Interviewer: The target is the SRCR domain of human transmembrane protease serine 5: FRINSEDFLLEAQVRDQPRWLLVCHEGWSPALGLQICWSLGHLRLTHHKGVNLTDIKLNSSQEFAQLSPRLGGFLEEAWQPRNNCTSGQVVSLRCS

The starting minibinder is: SNYKILKIYKHKNFTVYLLKDEKGRYWMYIEFIKNGEEYQLIAPKKHKGFTEEDIDEFVKILEQ

In silico complex, binder last:
Amino acid sequence: FRINSEDFLLEAQVRDQPRWLLVCHEGWSPALGLQICWSLGHLRLTHHKGVNLTDIKLNSSQEFAQLSPRLGGFLEEAWQPRNNCTSGQVVSLRCS
Amino acid sequence: SNYKILKIYKHKNFTVYLLKDEKGRYWMYIEFIKNGEEYQLIAPKKHKGFTEEDIDEFVKILEQ
């Protein structure tokens, strides 16, 4: 995971792909924000929200990461690549 | 595969477990339900410099 320093959009890499994917807000919980912040080496989740794709400038090749339901397993393995987000939103995340 | 449970934080919509494995590594395990789907996920702490005191501070922030 990484957080863009200008717009605070959350990005993930899925499997062995080098591209950074915007994280879909569908299925999001504050618990994921806590877990992601901690895995990045931060102590605190200070902000999280859904951001409408209509408010973001995207190139035509933009891909997304969608969380899949899991009953155990690693956080980094729970994501699937998508061409869109069903909710129309991506995640903004801030840690400290 | 053996974990010590350091803390459990039950919130209205999710539960967070702070864990320590037999090699002394720290993990966060989370559980929540969203739109009828159950999620159970684990992640390690990848950065050095966290102590049990840092974990206690993190927990206090969550309780606010």

All structures and effects discussed here are a model's predictions, plausible but untested by experiment.

The first step changes the binder's glutamate 57 to aspartate and phenylalanine 58 to tyrosine. What happens?

Designer: In the binder's helix, Glu57 grazes target Leu43, while Phe58 rests against target Leu34 and Leu43. The pair ranks far worse than the start. Asp57 forms a salt bridge with target Arg44, and Tyr58 trades Leu43 for target Trp38. A hydroxyl may suit this hydrophobic patch poorly, but this step cannot separate the replacements.

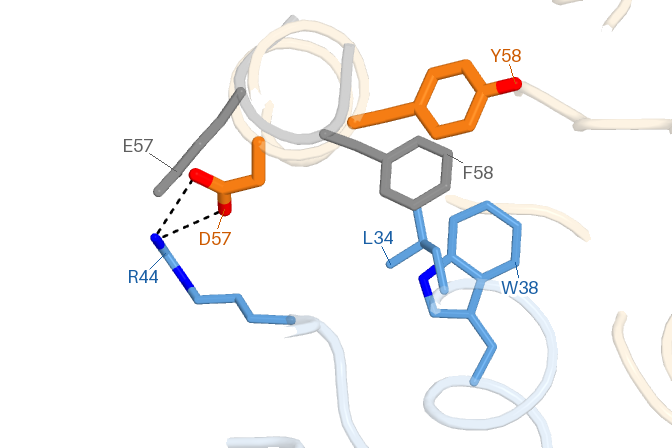
Phenylalanine 58 to tyrosine and glutamate 57 to aspartate, with the old binder overlaid on the new pose: old side chains gray, new ones orange, and target Leu34, Trp38 and Arg44 blue. Dashes in these pictures mark polar contacts in a single prediction; the text counts only contacts that most of the models share.

Interviewer: What about leucine 41 to methionine?

Designer: Leu41, on the binder's fourth strand, touches target Arg70 and Leu75, and its backbone hydrogen-bonds to target Gln35. Predicted binding is greatly reduced. The variant cannot be placed reliably, so no contacts explain why.

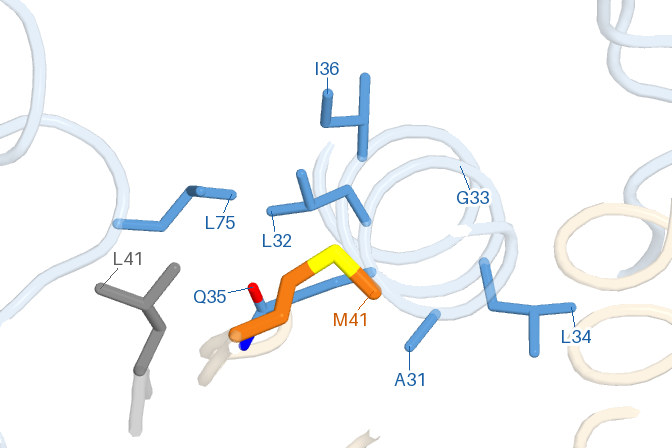
Leucine 41 to methionine, overlaid on the earlier pose, with target Ala31 through Ile36 and Leu75.

Interviewer: And lysine 34 to arginine with isoleucine 42 to phenylalanine?

Designer: Binder Lys34 touches target Gly27 and hydrogen-bonds to target Trp28's backbone. Binder Ile42 pairs its backbone with target Gly73 and Leu75 and lies against Phe74. This step is predicted to be strongly deleterious. No dependable pose emerges, and either replacement could be responsible.

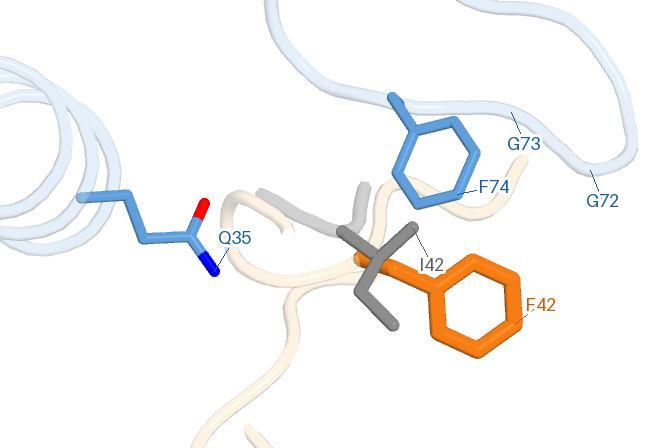
Isoleucine 42 to phenylalanine, with target Gln35, Gly72, Gly73 and Phe74.

Interviewer: How about isoleucine 55 to phenylalanine with phenylalanine 58 to glycine?

Designer: Ile55, in the helix, has no steady target contact, while Phe58 covers target Leu34 and Leu43. The modelled interface improves, making this the current lead. Phe55 meets target Trp38, and Gly58 only brushes the two leucines. Relocating the aromatic ring may let the helix fit better, though neither replacement earns the credit alone.

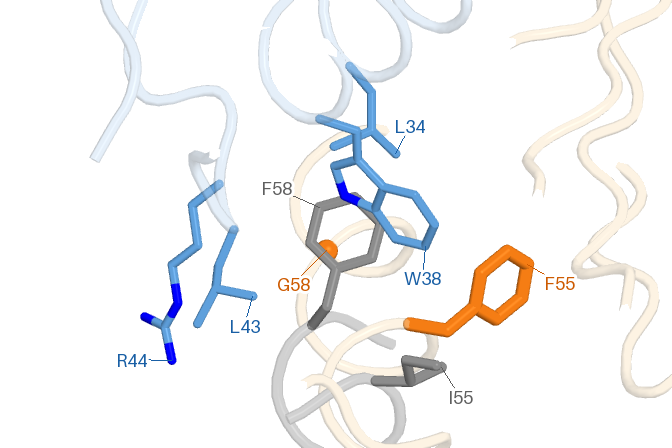
Isoleucine 55 to phenylalanine and phenylalanine 58 to glycine, with target Leu34, Trp38, Leu43 and Arg44.

Interviewer: What does phenylalanine 14 to threonine do?

Designer: Phe14, on the second strand, leans on target Pro30 and Ala31. The replacement is predicted to boost binding and joins the current lead. Thr14 skims target Ser29 and Ala31, while binder Leu62 shifts from target Leu34 to Ala31. The smaller side chain may make room for the helix end.

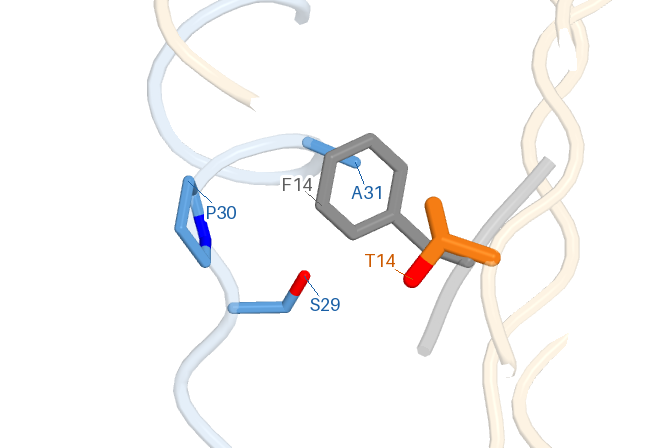
Phenylalanine 14 to threonine, with target Ser29, Pro30 and Ala31.

Interviewer: And phenylalanine 55 to tryptophan with leucine 62 to tyrosine?

Designer: Phe55 contacts target Trp38, and Leu62 target Pro30 and Ala31. The modelled interface deteriorates sharply. Both new residues keep those partners, and Tyr62 adds target Leu34 and Leu45, but binder Ile61 loses Leu45. The combined bulk may displace the helix.

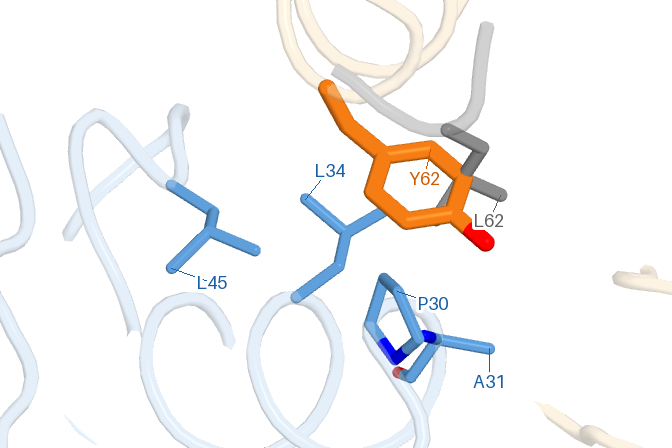
Leucine 62 to tyrosine, with the old binder overlaid on the new pose, beside target Pro30, Ala31, Leu34 and Leu45.

Interviewer: What follows from tyrosine 39 to lysine?

Designer: Tyr39, on the fourth strand, lies against target Leu67 and Pro69. The variant ranks far worse. Lys39 keeps only Pro69, and binder Lys34 loses its hydrogen bond to target Trp28. A flexible, charged chain probably covers this nonpolar surface less well than a ring.

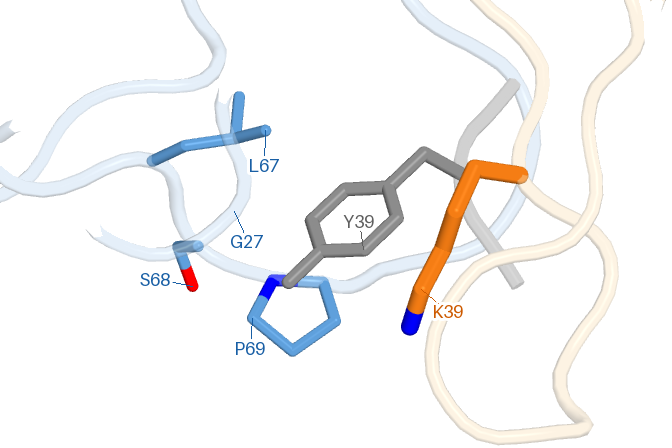
Tyrosine 39 to lysine, with target Gly27, Leu67, Ser68 and Pro69.

Interviewer: How does methionine 28 to glutamine fare?

Designer: Met28, on the third strand, touches target Leu34, Gln35 and Trp38, with a backbone hydrogen bond to Gln35. Predicted binding is essentially unchanged, so methionine stays. Gln28 loses Leu34 but keeps the bond and Trp38; its similar length may suffice.

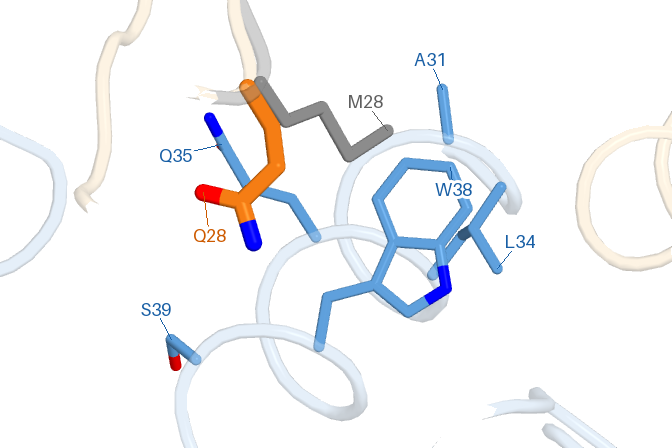
Methionine 28 to glutamine, with target Leu34, Gln35 and Trp38.

Interviewer: And methionine 28 to alanine?

Designer: Starting from those same contacts, this is predicted to diminish binding. Ala28 keeps what glutamine keeps, so its partners alone don't explain the difference. Its shorter side chain may leave space unfilled.

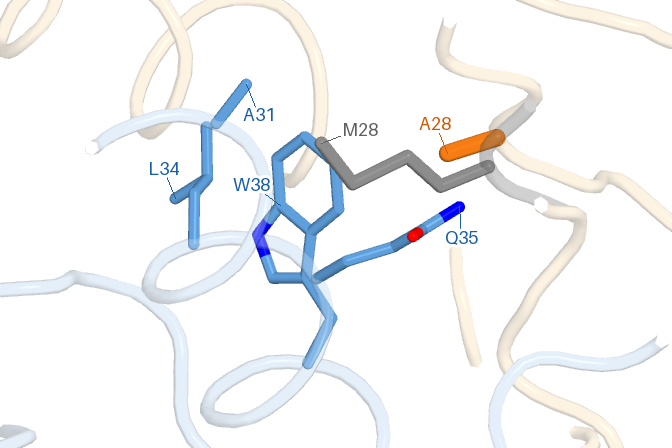
Methionine 28 to alanine, with target Ala31, Leu34, Gln35 and Trp38.

Interviewer: What about glutamate 57 to aspartate by itself?

Designer: In the current lead, Glu57 rests against target Arg44. The replacement is predicted to be neutral and is not kept. Asp57 has no lasting target contact. This points toward Tyr58 as the first step's problem, although the background differs.

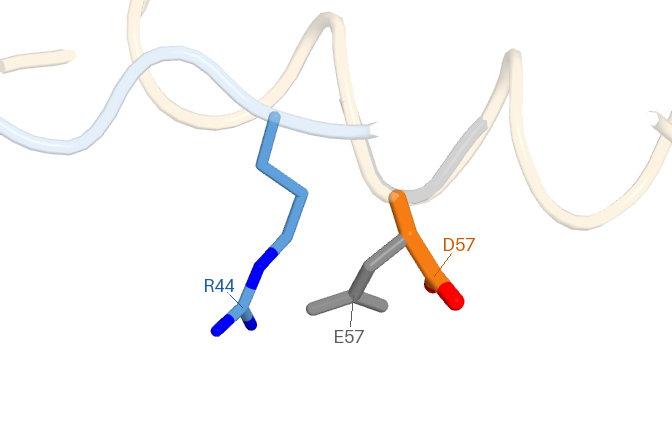
Glutamate 57 to aspartate, with target Arg44.

Interviewer: And glutamate 57 to serine?

Designer: The same Arg44 contact is at stake. The variant ranks about level, and glutamate stays. Ser57 also lets go of the target, suggesting that neither this contact nor the charge matters much.

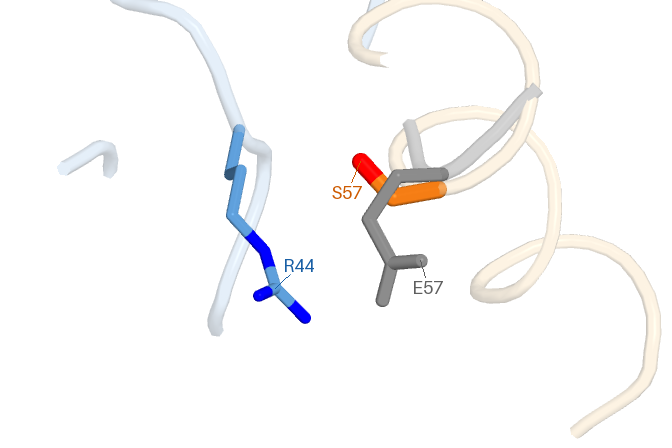
Glutamate 57 to serine, with target Arg44.

Interviewer: What happens with lysine 45 to isoleucine?

Designer: Lys45, in a binder loop, touches target Trp38 and hydrogen-bonds to target His42's backbone. This step is predicted to be beneficial and becomes the current lead. Ile45 gives up the bond but keeps Trp38. Binder His47 gains a hydrogen bond to target Gly41's backbone, and binder Phe50 reaches target Leu43. A branched hydrophobic residue may suit the tryptophan better and settle the loop.

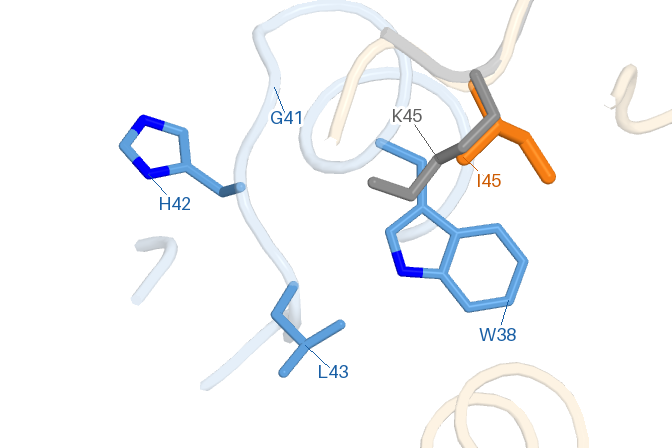
Lysine 45 to isoleucine, with target Trp38, Gly41, His42 and Leu43.

Interviewer: How about glycine 58 to threonine?

Designer: Gly58 lightly brushes target Leu34, Trp38 and Arg44. Predicted binding is about the same, so glycine remains. Thr58 meets target Leu43, and binder Val59 reaches target Leu34. A small side chain apparently fits without adding much.

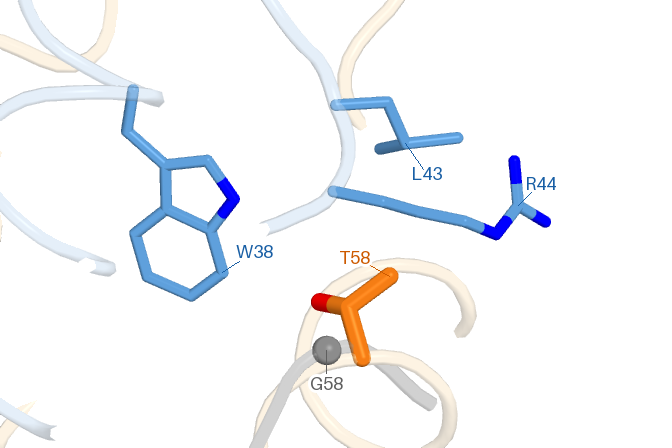
Glycine 58 to threonine, with target Trp38, Leu43 and Arg44.

Interviewer: And leucine 41 to tyrosine with histidine 47 to phenylalanine?

Designer: Leu41 now touches target Leu67 and Leu75, while His47 lies along target Gly41, His42 and Leu43. The pair is predicted to be neutral and is set aside. Tyr41 adds target Leu32, Arg70 and Ala78, plus a hydrogen bond to target Ser68's backbone. Phe47 keeps its neighbours but loses the Gly41 bond, and binder Gln40 loses its bond to target Gly73. Gains and losses may cancel.

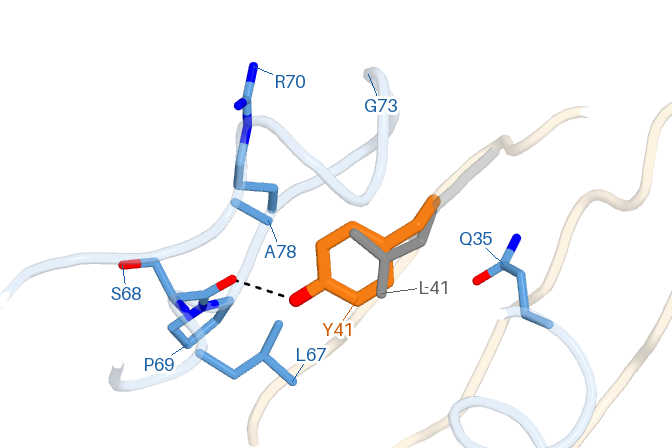
Leucine 41 to tyrosine, with target Gln35, Leu67, Ser68, Arg70 and Ala78.

Interviewer: What of lysine 12 to glutamate with glutamine 40 to glutamate?

Designer: Lys12, in a loop, has no regular target partner; Gln40 pairs backbone to backbone with target Gly73. The ranking hardly moves, and neither replacement is kept. Glu12 stays off the interface and Glu40 preserves the bond, probably because it doesn't involve the side chain.

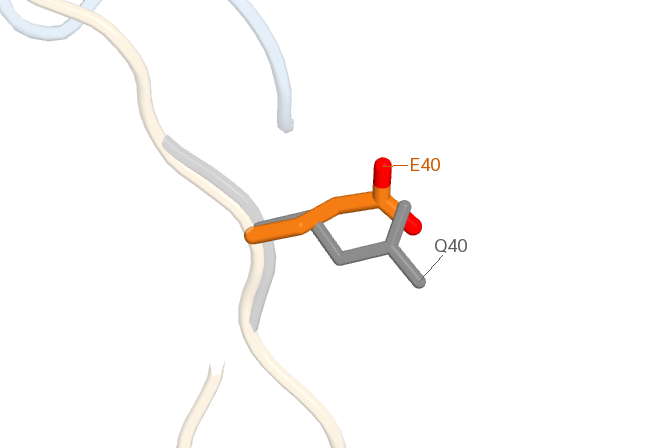
Glutamine 40 to glutamate, with no target residue near enough to draw.

Interviewer: How does phenylalanine 55 to leucine do?

Designer: Phe55 sits against target Trp38. The modelled interface holds steady, and phenylalanine stays. Leu55 keeps that contact, suggesting that hydrophobic packing here needs no aromatic ring.

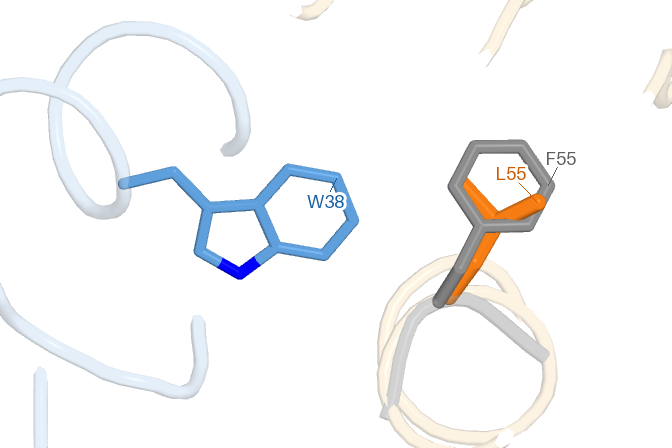
Phenylalanine 55 to leucine, with target Trp38.

Interviewer: And isoleucine 61 to leucine?

Designer: Ile61, late in the helix, contacts target Leu45 and Thr46. This is predicted to be neutral, so the current lead stands. Leu61 only grazes Leu45, while binder Leu62 gains target Leu34, perhaps compensating.

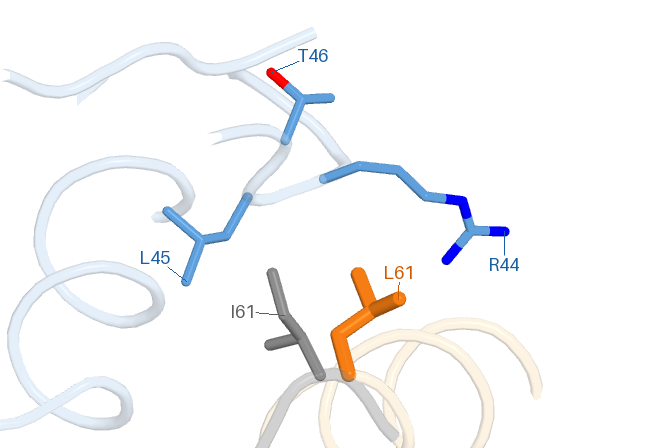
Isoleucine 61 to leucine, with target Arg44, Leu45 and Thr46.

Interviewer: Which design ranks best overall?

Designer: The one carrying Thr14, Ile45, Phe55 and Gly58, which ranks far better than the start and has a confidently predicted interface: SNYKILKIYKHKNTTVYLLKDEKGRYWMYIEFIKNGEEYQLIAPIKHKGFTEEDFDEGVKILEQ

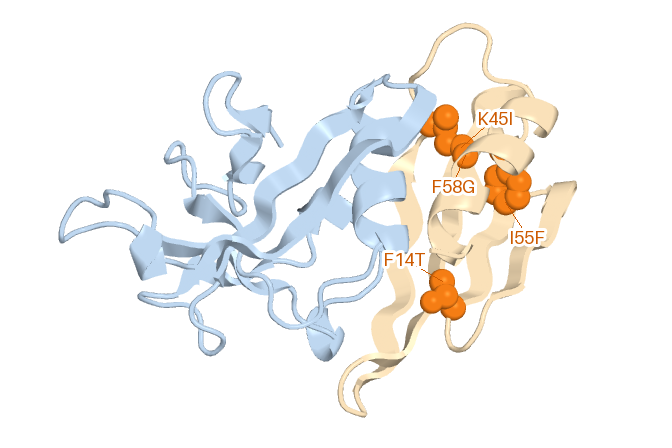
The final complex, with the target pale blue, the binder pale orange and side chains that differ from the start as orange spheres.

Interviewer: What does this target want from a binder?

Designer: The predictions favor hydrophobic packing around target Trp38, supplied by binder Met28, Ile45, Phe50 and Phe55, with glutamine tolerated at 28 and leucine at 55. They also favor backbone pairing of binder positions 40 and 42 with target Gly73 and Leu75, and a tyrosine at binder position 39 over target Leu67 and Pro69. Small residues suit binder positions 14 and, alongside Phe55, 58, while 57 is permissive.

In the binder, the predictions argue against alanine at 28, lysine at 39 and methionine at 41, and against combining Arg34 with Phe42 or Trp55 with Tyr62. Extra contacts alone do not ensure better predicted binding; where the bulk sits seems to matter more.